# Nanobody edits against a bacterial RNA-binding protein

The target was a bacterial RNA-binding protein, or possibly one domain of it.

Target sequence: MVELEKVLLNLVTPMVEEANSLDVRQMPSLNENEIILYVYAKSEDVARLIGRQGSMASALRQMMSIASRIEDKKITIKFETLTL

Starting nanobody, numbered sequentially along the chain: QVQLVESGGGLVQAGGSLRLSCAASGFTVSDNVMRWYRQAPGKEREWVAAINRHGGGTYYADSVKGRFTISRDNAKNTVYLQMNSLKPEDTAVYYCNVDYFISPRRIVQYWGQGTQVTVSA

This is the structural model for those sequences.
């Protein structure tokens, strides 16, 4: 099957200026019907990945569903700023 | 407890090579993005190289591209910085760094004590 962290990492890598700070992690969810992925980057790159009113973040969620072929679970993508 | 210990620094002539090691304990290097920084006297600490969790993503500052290589040995829980074609401007204390995850939103940075690299003309 497809490794979700790598898929999302590959999708976001060309969108950031400092890929050296980029990290993607799948985190545990209490809900078996939910997949939680965290994207860590510097603040300007986080802003790029979210986009205006979350438009880019929404597009990333849609691309994740297609690329992973996961249709029966909710994919949640969260963004956190690294303080480096 | 998280600990990073750098070693392998020393005095080398310009054009020479050194390999730095960063031995990690209290966490697994392959579960984290690992980085090298350096700080020359009177200057701000600067990022040098990074290796991502998947191992295939290596990144370098422009000043060291083509000369330095970051790698890791998961069995030894150790990260390396191979430094070739050294220049006097590479003289600095080199630090290993990790962002340690307490929780998805609580991240603490750990640094080693550093290892001195001196490149003579």
């Amino acid at each position: 099957m497809v490794e979700l962290e790598k898929v999302l990492l590959n999708l976001v890598t060309p969108m950031v200026e400092e890929a050296n700070s980029l990290d993607v992690r799948q985190m545990p969810s209490l809900n078996e019907n939910e997949i939680i992925l965290y994207v860590y980057a510097k603040s300007e790159d986080v802003a790029r990945l979210i986009g205006r009113q979350g438009s880019m973040a929404s597009a990333l969620r849609q691309m994740m569903s297609i690329a992973s072929r996961i249709e029966d679970k909710k994919i949640t993508i969260k963004f956190e700023t690294l303080t480096l | 407890q998280v600990q990073l210990v750098e070693s392998g620094g020393g005095l080398v002539q310009a054009g020479g090579s050194l390999r730095l090691s960063c031995a990690a304990s209290g966490f697994t290097v392959s579960d984290n993005v690992m980085r090298w920084y350096r700080q020359a006297p009177g200057k701000e600490r600067e990022w040098v190289a990074a290796i991502n969790r998947h191992g295939g993503g290596t990144y370098y500052a422009d000043s060291v591209k083509g000369r330095f290589t970051i790698s890791r040995d998961n069995a030894k829980n150790t990260v390396y910085l191979q430094m070739n074609s050294l220049k006097p401007e590479d003289t600095a204390v080199y630090y290993c760094n990790v962002d340690y995850f307490i929780s998805p939103r609580r991240i603490v940075q750990y640094w080693g004590q550093g290892t001195q690299v001196t490149v003579s003309a």

All structures and binding effects described here were computed, and none was measured.

## 1. p.Arg35Gln and p.Tyr59Arg

The mutant combining p.Arg35Gln in CDR1 with p.Tyr59Arg in CDR2 was predicted to bind far more weakly than the starting nanobody, which served as the reference. Binder Arg35 had only grazed target Asn20, Ser21 and Leu82, while binder Tyr59 had rested against target Ala19 and Asn20. The mutant could not be placed reliably on the target. Trading an aromatic ring for a flexible, charged chain may have disrupted packing, but the two edits could not be judged separately.

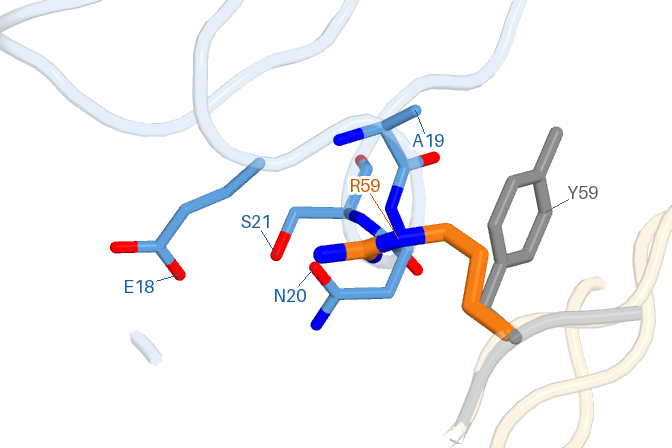
Binder p.Tyr59Arg, overlaid on the reference pose near target Glu18, Ala19, Asn20 and Ser21, with the old side chain gray, the new one orange and target residues blue. Throughout, dashed lines are the polar contacts of just the one model drawn; some don't hold up in repeat predictions, and the text doesn't count them.

## 2. p.Asn32Arg and p.Ala50Trp

Together, p.Asn32Arg in CDR1 and p.Ala50Trp in CDR2 produced a large predicted loss, and neither was kept. Binder Asn32 had hydrogen-bonded to target Arg25, and the small binder Ala50 had sat against target Asn20. No dependable binding geometry emerged for the mutant. Arginine may have been repelled by Arg25, or tryptophan may have been too bulky beside Asn20, or both.

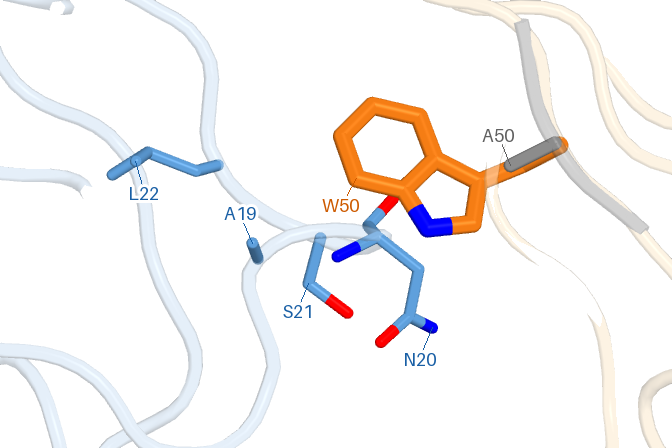
Binder p.Ala50Trp, overlaid on the reference pose near target Ala19, Asn20, Ser21 and Leu22.

## 3. p.Ile107Leu

The CDR3 edit p.Ile107Leu was computed to be unfavorable and was dropped. Binder Ile107 had packed against Tyr40 on a target strand, whereas the mutant's position on the target was uncertain. Leucine is just as large and similarly hydrophobic but branches farther from the backbone, so shape may have mattered, either for meeting the ring or for supporting the loop.

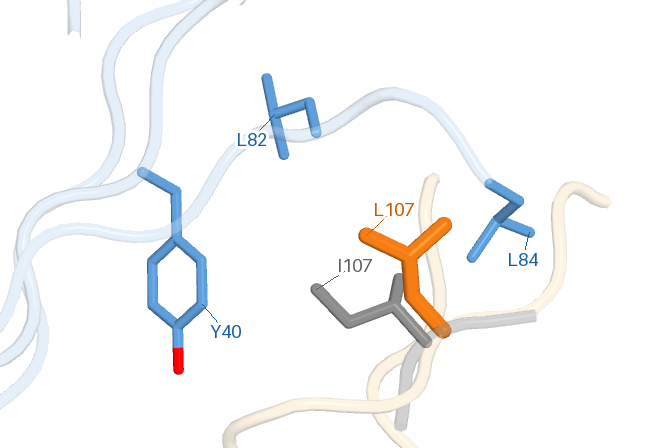
Binder p.Ile107Leu with target Tyr40, Leu82 and Leu84.

## 4. p.Phe101Tyr

With p.Phe101Tyr in CDR3, predicted binding was about unchanged, and the reference stood. Like phenylalanine, binder Tyr101 lay against target Arg25 and Tyr40, and it added a hydrogen bond to target Asp23. An extra hydrogen bond need not help, since both partners must give up interactions with water to form it.

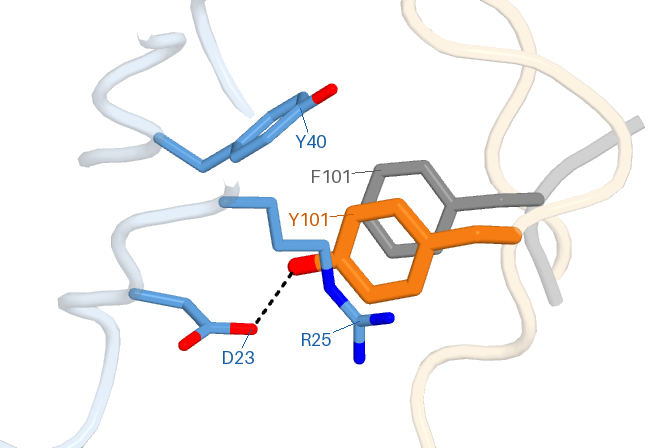
Binder p.Phe101Tyr with target Asp23, Arg25 and Tyr40.

## 5. p.Arg35Leu and p.Arg53Asn

Pairing p.Arg35Leu in CDR1 with p.Arg53Asn in CDR2 was computed to be strongly unfavorable, and both were discarded. Binder Arg35 had made only marginal contact. Binder Arg53, however, had formed salt bridges with target Glu5 and Asp23, hydrogen-bonded to the backbone of target Val24, and lain against target Arg25 despite their like charges. The mutant yielded no trustworthy model of the complex. Losing that network was a plausible cause, though the edit at position 35 may also have contributed.

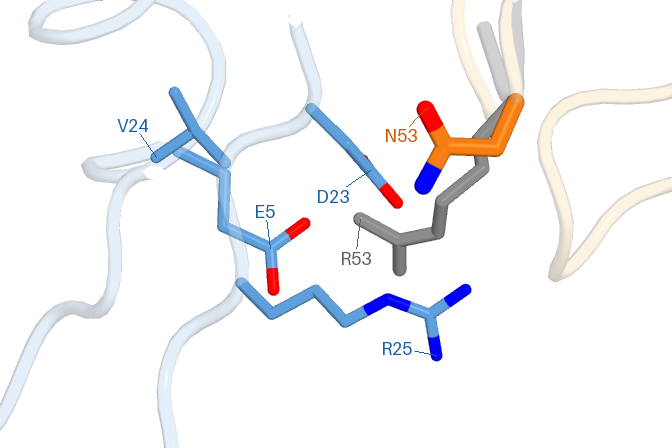
Binder p.Arg53Asn, overlaid on the reference pose near target Glu5, Asp23, Val24 and Arg25.

## 6. p.Gly57Pro

The mutant carrying p.Gly57Pro in CDR2 was predicted to bind more tightly and became the reference. Binder Gly57 had no consistent contact, whereas proline settled against Leu9 on a target helix. Nearby, binder Asn52 gained a hydrogen bond to the backbone of target Leu22, while binder Arg53 lost its salt bridge with target Asp23. Proline offers a small nonpolar surface and restricts the backbone, so the benefit may have come from covering Leu9, from shaping the loop, or from both.

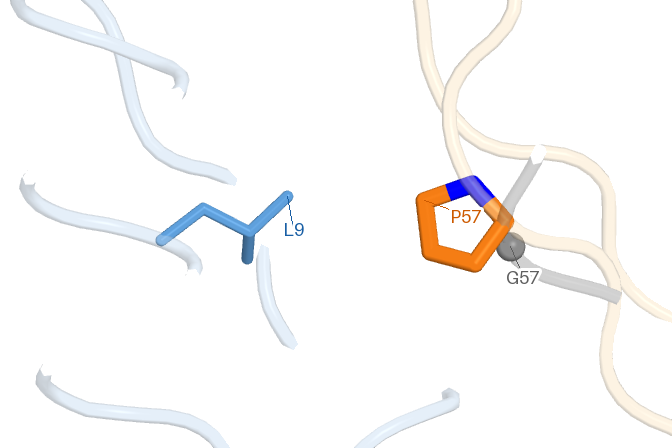
Binder p.Gly57Pro with target Leu9.

## 7. p.Tyr59Gln

A predicted loss followed p.Tyr59Gln in CDR2, so tyrosine was retained. Binder Tyr59 had covered both target Ala19 and Asn20, but glutamine kept only the Ala19 contact. New packing between binder Ile107 and target Leu82 did not compensate. This helical patch seemed better suited to a broad ring than to a narrow polar chain.

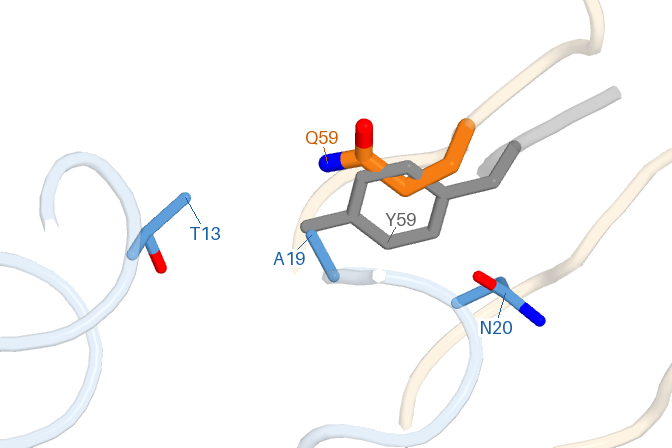
Binder p.Tyr59Gln with target Thr13, Ala19 and Asn20.

## 8. p.Asn32Ser

The CDR1 edit p.Asn32Ser was computed to be roughly neutral and was not adopted. Binder Asn32 had hydrogen-bonded to target Arg25, which the shorter serine scarcely reached. That bond therefore appeared dispensable, suggesting that its loss alone did not explain mutant 2.

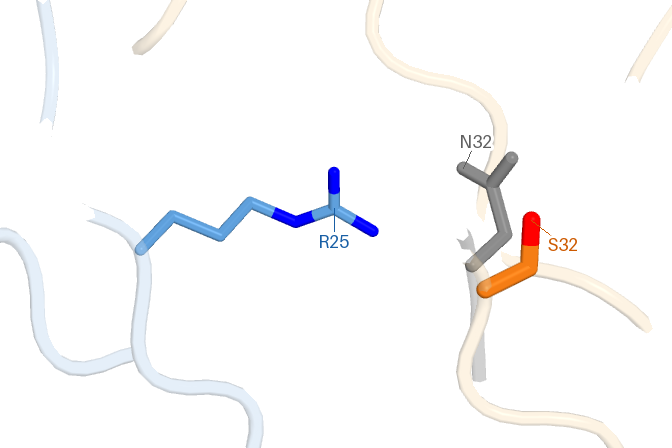
Binder p.Asn32Ser with target Arg25.

## 9. p.Arg53Gln and p.Arg105Tyr

Combining p.Arg53Gln in CDR2 with p.Arg105Tyr in CDR3 gave a mutant predicted to bind more weakly, so the reference stayed. Binder Gln53 kept the hydrogen bond to the target Val24 backbone and added one to target Asp23, but gave up the Glu5 salt bridge and the Arg25 packing. Binder Tyr105 still touched target Glu80, without arginine's salt bridge, and gained packing and a hydrogen bond with target Tyr38. The new neutral contacts may not have repaid the lost ionic pairs, although the cost could not be divided between the edits.

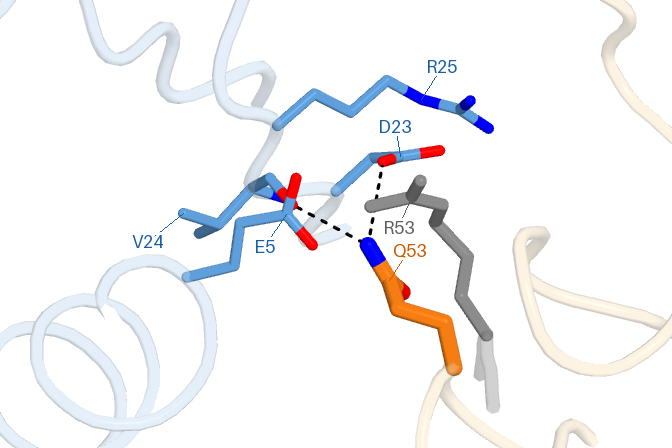
Binder p.Arg53Gln with target Glu5, Asp23, Val24 and Arg25.

## 10. p.Arg53Asn

On its own, p.Arg53Asn was computed to be unfavorable and was set aside. Binder Asn53 merely brushed target Asp23, Val24 and Arg25, losing arginine's salt bridge to Glu5 and its hydrogen bond to the Val24 backbone. Binder Asn52 picked up contact with target Leu9, without rescuing the mutant. Asparagine apparently lacked the reach and charge to link the target's helix and strand.

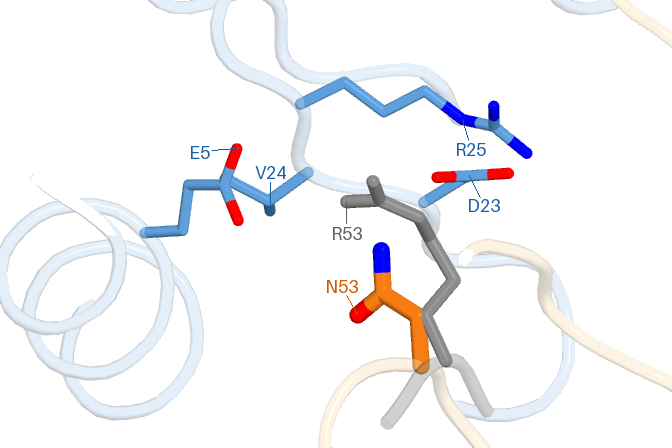
Binder p.Arg53Asn with target Glu5, Asp23, Val24 and Arg25.

## 11. p.Phe101Leu

Predicted binding held about level with p.Phe101Leu in CDR3, and the edit was not carried forward. In the current reference, binder Phe101 touched target Asp23, Arg25 and Tyr40, and leucine preserved the latter two contacts. A compact hydrophobic side chain thus seemed sufficient, with no strict need for an aromatic ring.

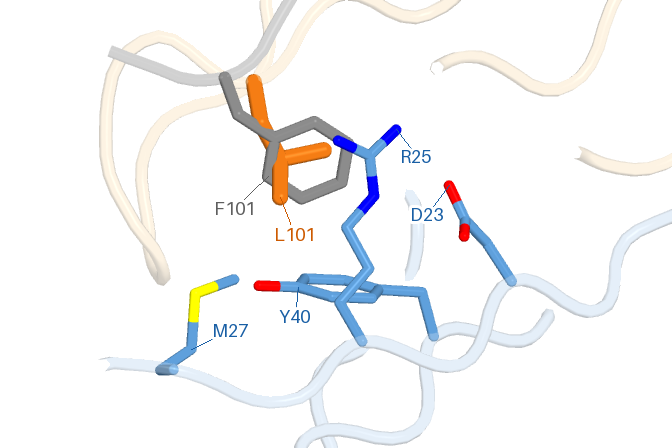
Binder p.Phe101Leu with target Asp23, Arg25, Met27 and Tyr40.

## 12. p.Tyr59Phe

Neither a gain nor a loss of note was predicted for p.Tyr59Phe, leaving the reference in place. Binder Phe59 covered target Ala19 and Asn20 just as tyrosine had. Set beside the glutamine mutant, this suggested that the ring did the useful work and the hydroxyl added little.

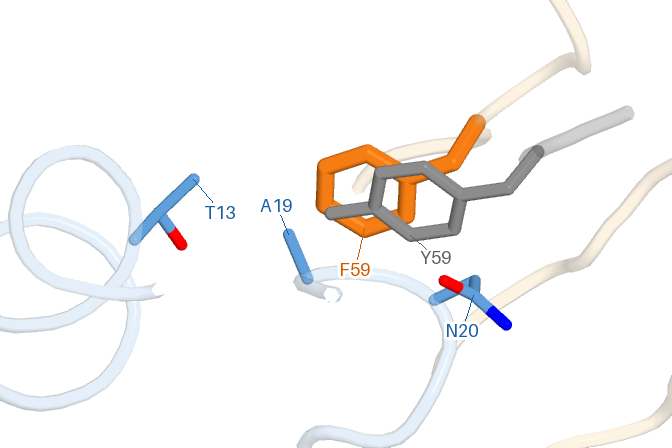
Binder p.Tyr59Phe with target Thr13, Ala19 and Asn20.

## 13. p.Phe101Met

The p.Phe101Met mutant was predicted to bind more weakly and was not kept. Binder Met101 remained against target Arg25 and Tyr40 but exchanged the Asp23 contact for one with target Met27. Binder Asp31 also lost its backbone hydrogen bond to target Arg25. Since leucine had been tolerated, the missing ring was an insufficient explanation. Methionine's flexible, unbranched chain may have supported this region less firmly.

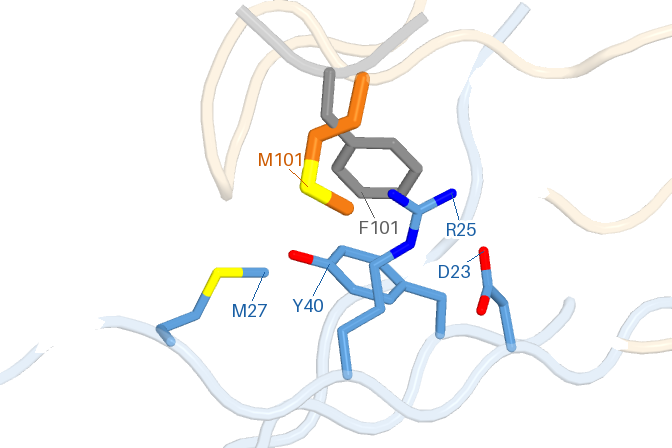
Binder p.Phe101Met with target Asp23, Arg25, Met27 and Tyr40.

## 14. p.Asn52Gln

The CDR2 edit p.Asn52Gln brought a predicted gain and joined Pro57 in the reference. Binder Gln52 kept asparagine's hydrogen bond to the target Leu22 backbone and also packed against target Leu9. The extra methylene probably let one side chain make both the polar and the nonpolar contact. Binder Asp31 lost its backbone bond to target Arg25 here too, so that loss did not necessarily mean weaker predicted binding.

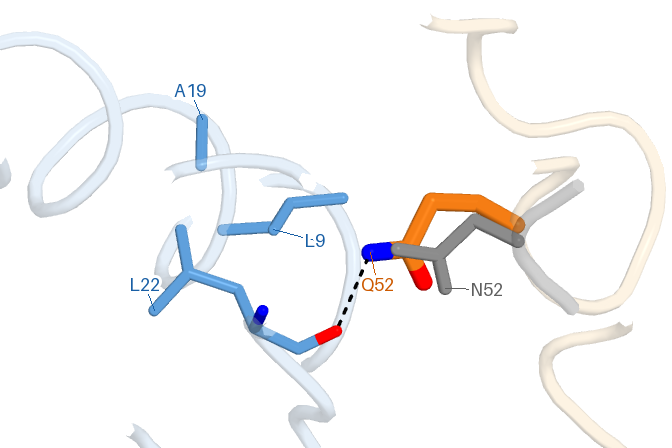
Binder p.Asn52Gln with target Leu9, Ala19 and Leu22.

## 15. p.Arg53Gln

Tested alone, p.Arg53Gln led to a predicted loss, and arginine stayed. Binder Gln53 retained the hydrogen bond to the target Val24 backbone, but neither the salt bridge with target Glu5 nor the packing against target Arg25. As with asparagine, relief from the nearby like charge was apparently not worth giving up arginine's length and ionic pairing.

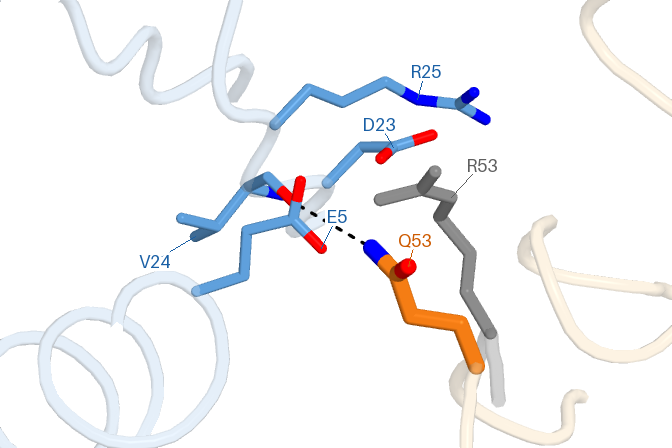
Binder p.Arg53Gln with target Glu5, Asp23, Val24 and Arg25.

## 16. p.Gly55Asp and p.Val108Pro

The combination of p.Gly55Asp in CDR2 and p.Val108Pro in CDR3 was computed to be favorable, and both entered the reference. Binder Gly55 had no lasting contact, whereas aspartate formed a salt bridge with target Lys6 and a hydrogen bond to the target Met1 backbone. Binder position 108 made no stable contact as either valine or proline.

Elsewhere, binder Asp31 regained its backbone bond to target Arg25, while binder Asn32 lost its bond to that residue. Binder Ala50 regained contact with target Asn20, and binder Phe101 traded target Asp23 for Met27. The new charge pair offered a direct explanation, but proline may also have shaped CDR3, and neither edit was tested alone.

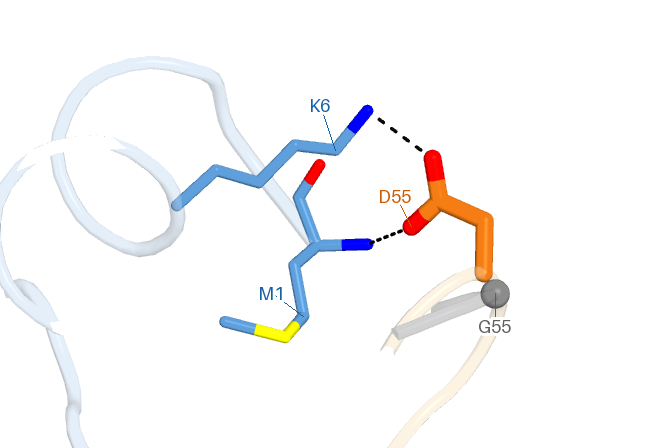
Binder p.Gly55Asp with target Met1 and Lys6.

## The resulting design and what the target favored

The best design carried p.Asn52Gln, p.Gly55Asp, p.Gly57Pro and p.Val108Pro. It was predicted to bind far more tightly than the starting nanobody, with moderate confidence in the modelled interface.

Final sequence: QVQLVESGGGLVQAGGSLRLSCAASGFTVSDNVMRWYRQAPGKEREWVAAIQRHDGPTYYADSVKGRFTISRDNAKNTVYLQMNSLKPEDTAVYYCNVDYFISPRRIPQYWGQGTQVTVSA

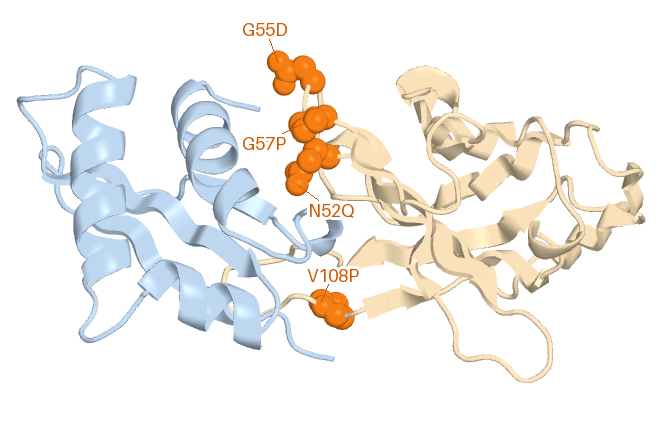
The final complex, with the target pale blue, the binder pale orange and side chains that differ from the start as orange spheres.

The predictions favored a CDR2 matched to the target's first helix and neighboring backbone. Binder position 53 called for a long, positive arginine reaching target Glu5 and Val24, and position 52 for a glutamine spanning target Leu9 and Leu22. Proline was preferred to glycine at 57, although its own Leu9 contact was not evident in the final model. Aspartate at 55 complemented target Lys6, but was supported only together with Pro108.

Elsewhere, the predictions favored preserving shape: an aromatic ring at binder position 59 over target Ala19 and Asn20, phenylalanine, tyrosine or leucine at 101 against target Arg25 and Tyr40, and isoleucine at 107 beside Tyr40. Binder Pro104, touching target Met27, Tyr38 and Tyr40, also belonged to the interface but was never varied.

The predictions argued against neutral amides at binder position 53, glutamine at 59, methionine at 101 and leucine at 107. Replacing Arg35, which ultimately hydrogen-bonded to the target Asn20 backbone, or introducing Arg32, Trp50 or Arg59 warranted caution, though the large predicted losses involving those edits all came from double mutants.